A minibinder on the surface of the PGDYG protein

The surface of the PGDYG protein covered by this 72-residue minibinder ran from a helical patch across neighbouring strands, with hydrophobic side chains lying among polar and charged ones. All structures and effects described here were computed, and none was measured in a laboratory.

Target sequence: MNYKVEVKCQAVQFDGNLVNMPNWFLDRFAVAKQNNEWLLFDDDNGESVIQLGDYVVLYPDDGLEIVPADVFATRFTAYA

Starting binder sequence: MRVRFRLRGEEEELDSDSPSFRLKPELLPEELAEAYRVLSRYPGVEVALAGRFLVASVDGRIYVFRAPRRRQ

The predicted pose of the binder on its target:
């Protein structure tokens, strides 16, 4: 038998502007720019490179993923 | 460039010319706010406080101070 499960998550698109970031983002990440790269700093994973336009996804189990915009568009569906 | 200051009764140093650990140990929220005030007074240091993080840039080298996450 094949099974599928729907996982609801929160996501925000990174644009380099912290004013628009939700509280869950600001609680998890420091943001810096160094050598023309954007960096996220996180307690658990240290530093990660992020590009403008990437999505940061928060899963129900507190898991995080950085997803390029084109991948996000194919993997994630908005709901109301 | 070398920036020295006191925090929690201990001397801290940020030195842009040498390797250093960029993610600093956790601080109490009031200590994070104090670090922001202290570092804001140094010429050549750029600081930003957002959420539970303080990001300091000393001559282009990034240092990150943080407060603990609030448990739910």

Each variant was made from the running best, initially the starting binder, and compared with it. Residues belong to the binder unless marked as the target's.

The first variant, p.Asp17Ser + p.Leu23Tyr, changed a loop residue and a strand residue, neither in steady contact with the target. Its predicted affinity was maintained, and it was not kept. Tyr23 lay against target Phe41 and Asn45 and hydrogen-bonded to the backbone of target Asp42, while Arg52 gained a salt bridge to target Asp27. These additions brought no evident net benefit.

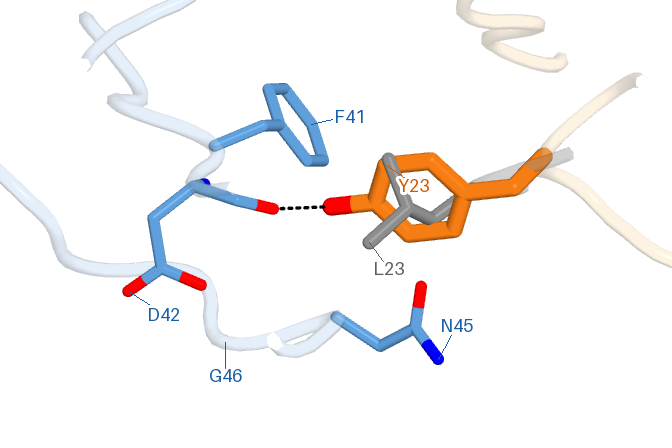
The p.Leu23Tyr replacement near target Phe41, Asp42 and Asn45, with the old side chain gray, the new one orange and target residues blue. Each close-up shows one of several predicted models, with close polar atoms joined by dashes; a bond that most other predictions lack is treated as absent in the text.

In p.Leu23Tyr + p.Ser57Met + p.Val64Ile, three strand residues changed, of which only Val64 had a steady partner, target Phe41. Modelled binding rose, making this the running best. Tyr23 met target Asp42 and Asn45, Met57 reached target Gln34, and Ile64 stayed on target Phe41, now joined by Arg22. Arg52 and Arg69 gained salt bridges to target Asp27 and Asp43, respectively. Since Tyr23 had not helped before, fuller packing at 57 or 64 was a plausible cause.

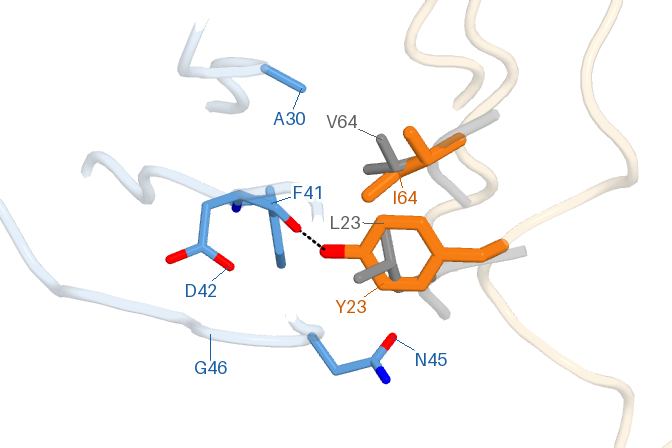
The p.Leu23Tyr + p.Val64Ile replacements with target Ala30, Phe41, Asp42 and Asn45.

The p.Phe21Val + p.Tyr63Phe variant altered two strand residues: Phe21 grazed target Asn45, and Tyr63 had no lasting contact. It showed essentially unchanged binding in the prediction and was set aside. Val21 rested on target Phe41, apparently adding little in this setting, and Phe63 found no partner.

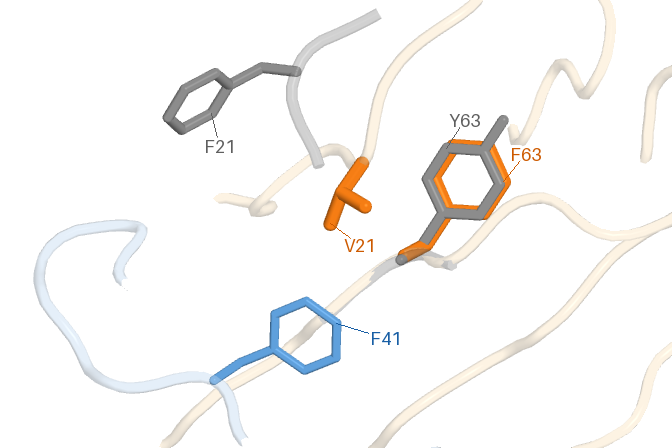
The p.Phe21Val + p.Tyr63Phe replacements with target Phe41, the old binder overlaid on the new pose.

With p.Phe53Asn + p.Arg66Asp, the binder's strands exchanged a ring lying on target Arg28, Phe29 and Ala30 and an arginine paired with target Asp43. Predicted engagement faded sharply, and no reliable bound arrangement emerged. Lost aromatic packing and an acid facing another acid were both possible causes.

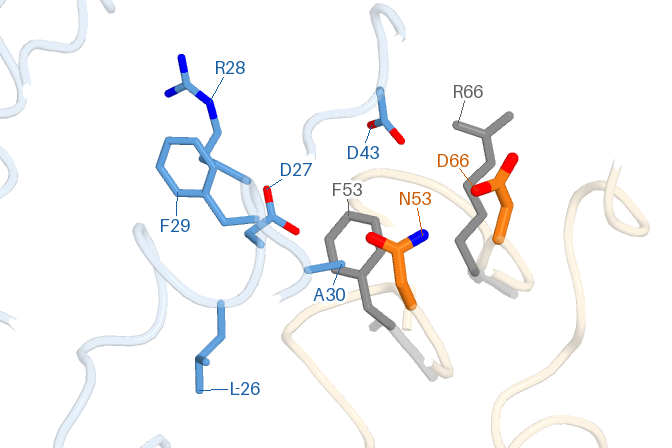
The p.Phe53Asn + p.Arg66Asp variant overlaid on the earlier pose, with target Arg28, Phe29, Ala30 and Asp43.

The p.Gly51Glu + p.Arg52Met variant changed a loop in which Gly51 brushed target Leu26, while Arg52 hydrogen-bonded to the backbone of target Asp27 and formed salt bridges with target Asp27 and Asp43. Computed affinity decreased greatly, leaving the binder's placement uncertain. Methionine could not supply those polar bonds, and the acidic patch may have repelled glutamate.

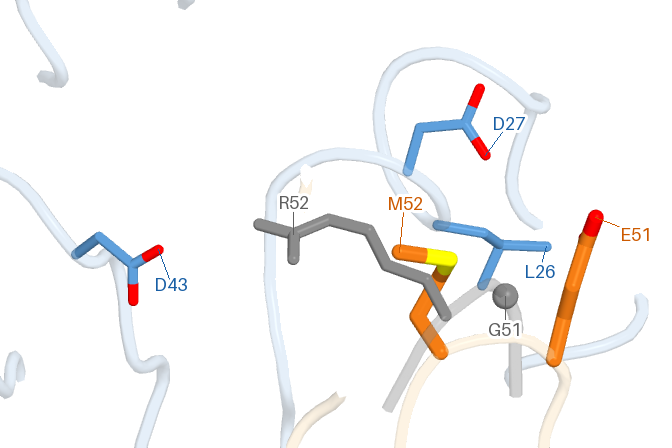
The p.Gly51Glu + p.Arg52Met replacements with target Leu26, Asp27 and Asp43.

Before p.Ala50Leu + p.Arg70Glu, strand residue Ala50 sat against target Leu18, and loop residue Arg70 skimmed target Asp27. Predicted binding dropped. Leu50 touched target Leu18 and Leu26, Glu70 had no steady partner, and Tyr23 lost its packing against target Asn45. The larger leucine may have shifted the fit, or the added negative charge may have suited this acidic surface poorly.

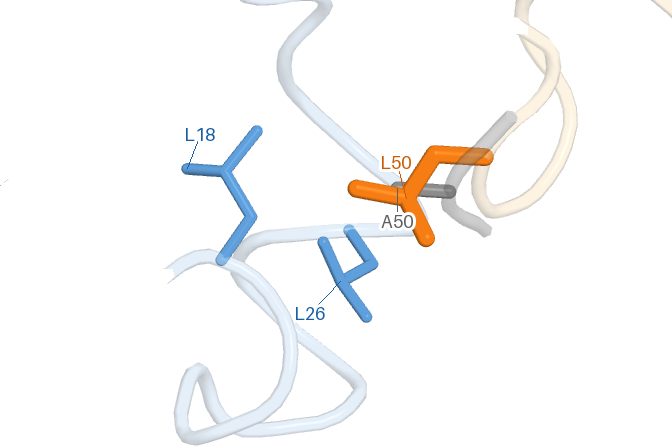
The p.Ala50Leu replacement with target Leu18 and Leu26.

The p.Phe53Tyr + p.Arg69Glu variant added a hydroxyl to the ring on target residues 28 to 30 and reversed a loop charge that paired with target Asp27 and Asp43, close to target Arg28. It showed much poorer modelled binding, with no dependable complex. Burial of the hydroxyl or repulsion from the aspartates could have been responsible.

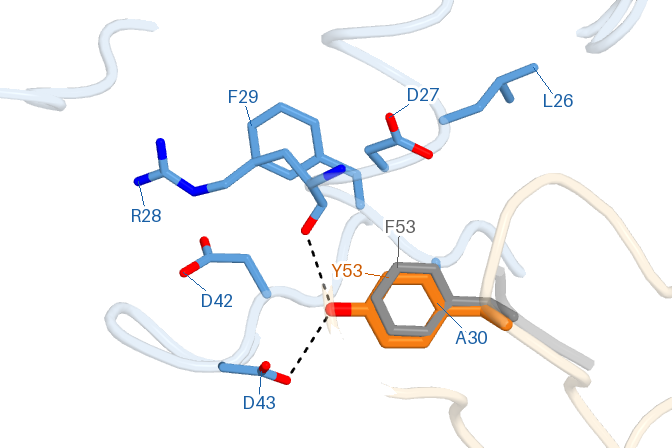
The p.Phe53Tyr replacement with target Arg28, Phe29 and Ala30.

In p.Tyr23Leu + p.Met57Phe + p.Arg66Lys, the outgoing tyrosine contacted target Asp42 and Asn45, the methionine target Gln34, and the arginine target Asp43. Expected engagement faded markedly. Leu23 made no steady contact, Phe57 scarcely reached target Gln34, and Arg22 left target Phe41. Lys66 kept the salt bridge, so the losses elsewhere seemed the likelier explanation, despite new packing by Ile62 and Ile64 on target Ala32 and Ala30.

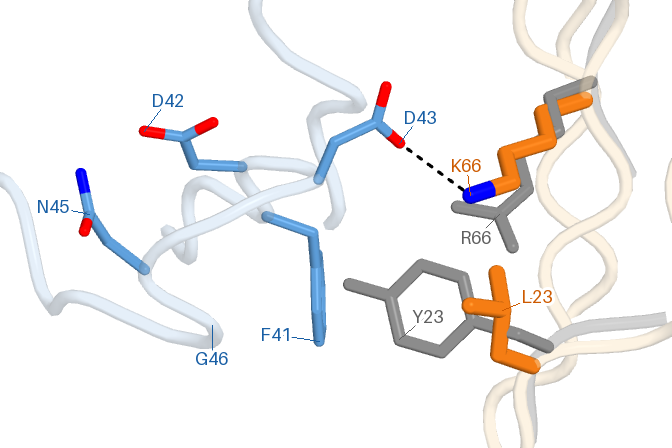
The p.Tyr23Leu + p.Arg66Lys replacements with target Asp42, Asp43 and Asn45.

The p.Phe21Tyr + p.Arg52Lys variant changed the ring grazing target Asn45 and the arginine linking target Asp27 and Asp43. Its predicted affinity decreased steeply, and its contacts could not be assigned. Lysine preserved the charge, hinting that arginine's reach and hydrogen bonding mattered, although Tyr21 could have contributed.

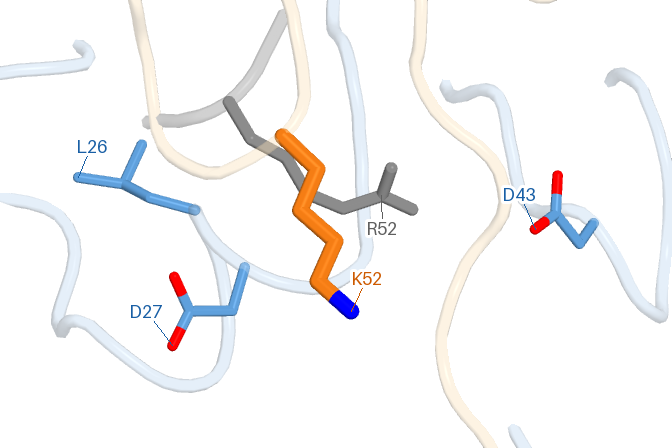
The p.Arg52Lys replacement with target Leu26, Asp27 and Asp43.

With p.Tyr23Ala + p.Ala50Met + p.Arg52Met, the same arginine changed alongside the tyrosine bonded to target Asp42 and the alanine on target Leu18. Computed binding dropped far below that of the running best, without a trustworthy pose. Lost polar bonds probably played a part, perhaps together with crowding at position 50.

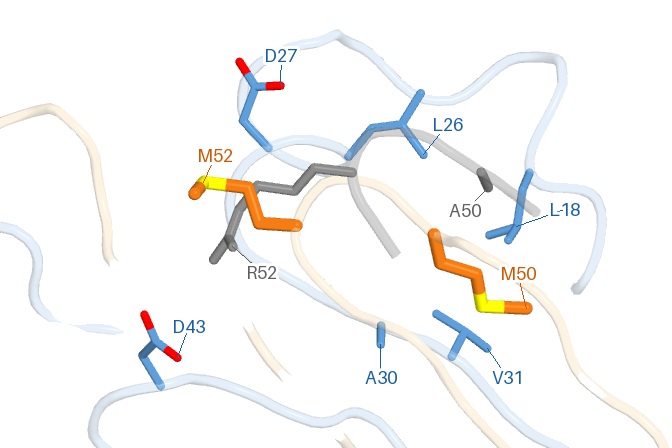
The p.Ala50Met + p.Arg52Met replacements with target Leu18, Leu26, Asp27 and Asp43.

The p.Arg52Val + p.Ile62Val + p.Arg69Met variant replaced two arginines paired with target Asp27 and Asp43 and shortened a strand residue lying on target Gln34 and Phe41. It showed far poorer predicted binding and no settled arrangement. Removing two positive charges was a likely cause, though thinner packing could not be excluded.

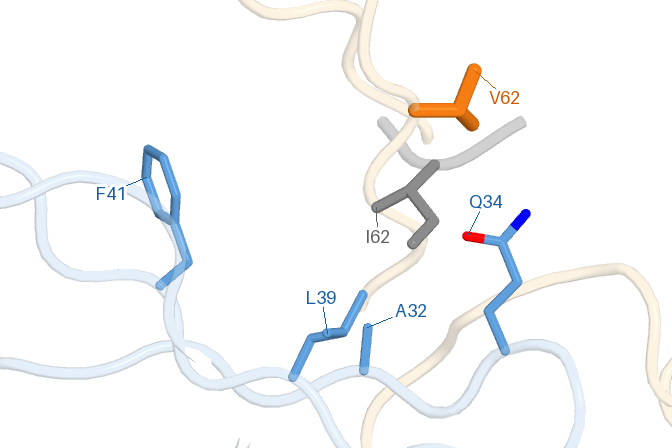
The p.Ile62Val replacement with target Ala32, Gln34, Leu39 and Phe41.

In p.Phe53Leu + p.Met57Tyr + p.Ile62Phe, the old Phe53 covered target residues 28 to 30, Met57 touched target Gln34, and Ile62 touched target Gln34 and Phe41. Modelled engagement faded severely, and the binder could not be placed reliably. All three new side chains offered nonpolar surface, suggesting that shape mattered too.

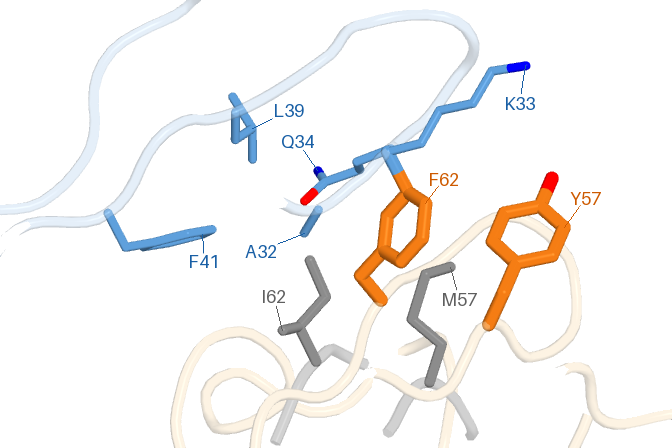
The p.Met57Tyr + p.Ile62Phe replacements with target Lys33, Gln34 and Phe41.

The p.Ile62Thr + p.Ile64Pro variant exchanged both isoleucines resting on target Phe41. Its expected affinity decreased greatly, with no credible complex to inspect. Threonine probably weakened the hydrophobic patch, while proline, lacking a backbone amide hydrogen, may have disrupted the strand.

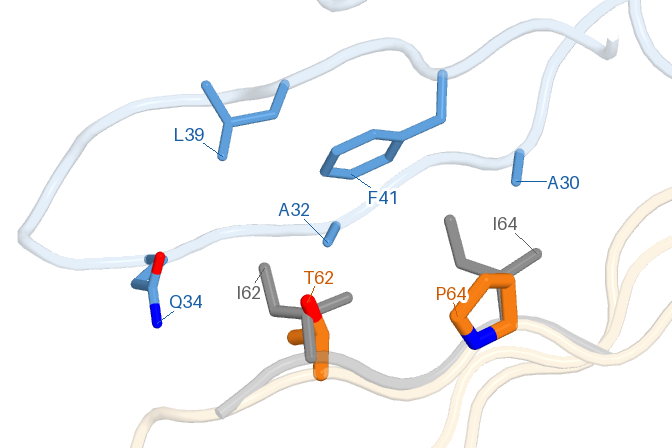
The p.Ile62Thr + p.Ile64Pro variant overlaid on the earlier pose, with target Ala30, Gln34 and Phe41.

With p.Tyr23Phe + p.Arg52Val, the residues hydrogen-bonded to the target backbone at Asp42 and Asp27 both changed. Predicted binding dropped sharply, and the pose became uncertain. Neither new side chain could make such a bond, and valine offered no salt bridge, which plausibly explained the result.

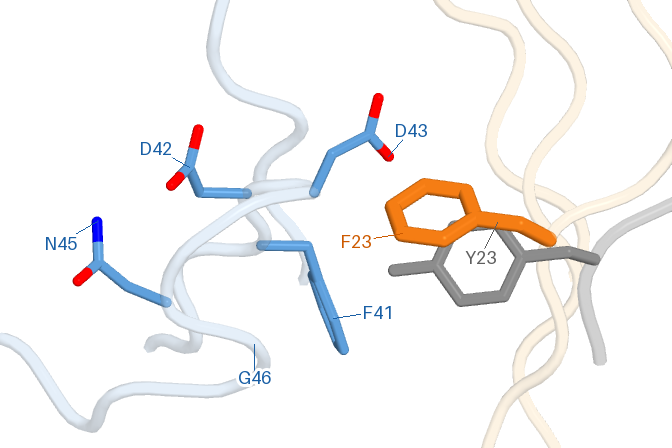
The p.Tyr23Phe replacement with target Phe41, Asp42 and Asn45.

The p.Ser20Arg + p.Phe21Val variant, still built on the second variant, changed a loop serine with no steady partner and the ring grazing target Asn45. It showed better computed binding and became the running best. Arg20 hydrogen-bonded to target Gln34 and paired with target Glu47, Val21 met target Phe41, and Met57 reached target Lys33. Arg22 gave up target Phe41 and Glu47. Since Val21 had brought no gain earlier, the new arginine probably contributed, alone or with the valine.

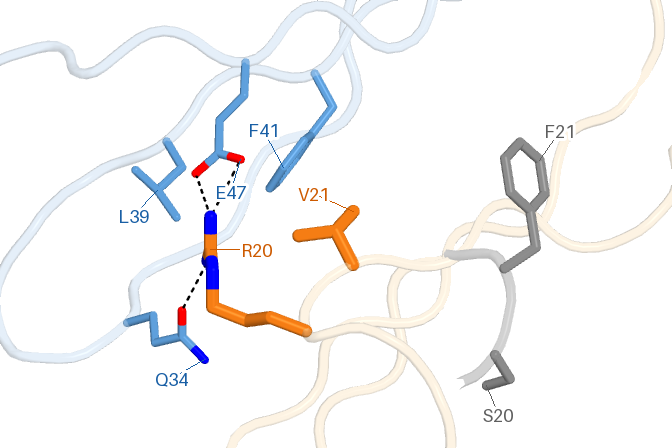
The p.Ser20Arg + p.Phe21Val replacements with target Gln34, Phe41 and Glu47, the old binder overlaid on the new pose.

In p.Lys24Phe + p.Tyr42Phe, neither the strand lysine nor the loop tyrosine had steady contact with the target. Predicted engagement intensified, and both replacements were kept. Neither phenylalanine made a steady contact either, so the contacts did not explain the gain.

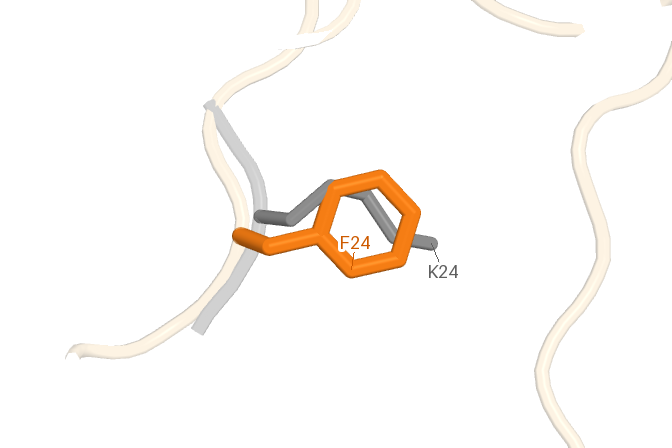
The p.Lys24Phe replacement, with no target residue near enough to be drawn.

This variant was the best overall, carrying p.Ser20Arg + p.Phe21Val + p.Leu23Tyr + p.Lys24Phe + p.Tyr42Phe + p.Ser57Met + p.Val64Ile. Its predicted binding was far better than that of the starting binder, and its interface was modelled with confidence.

Final binder sequence: MRVRFRLRGEEEELDSDSPRVRYFPELLPEELAEAYRVLSRFPGVEVALAGRFLVAMVDGRIYIFRAPRRRQ

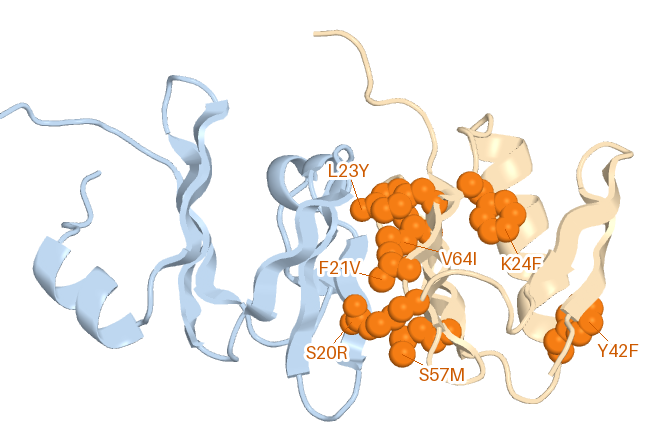
The whole final complex, with the target pale blue, the binder pale orange and side chains that differ from the start as orange spheres.

The predictions favored a closely fitted hydrophobic centre: branched aliphatic Val21, Ile62 and Ile64 around target Phe41, aromatic Phe53 on target residues 28 to 30, flexible Met57 along target Lys33 and Gln34, and small Ala50 against target Leu18. Around it, they favored hydrogen-bond donors and positive charge, with Tyr23 at the backbone of target Asp42, Arg52 at target Asp27 and Asp43, Arg66 at target Asp43, and Arg20 at target Gln34 and Glu47.

No replacement was tested alone, but every variant that altered Arg52, Phe53 or Ile62 was predicted to bind far worse, even when the exchange was conservative. The predictions thus favored keeping those three and avoiding acids near the target's aspartates, extra bulk at 50, aromatic rings at 57 and 62, and a polar residue or proline in place of the isoleucines on target Phe41.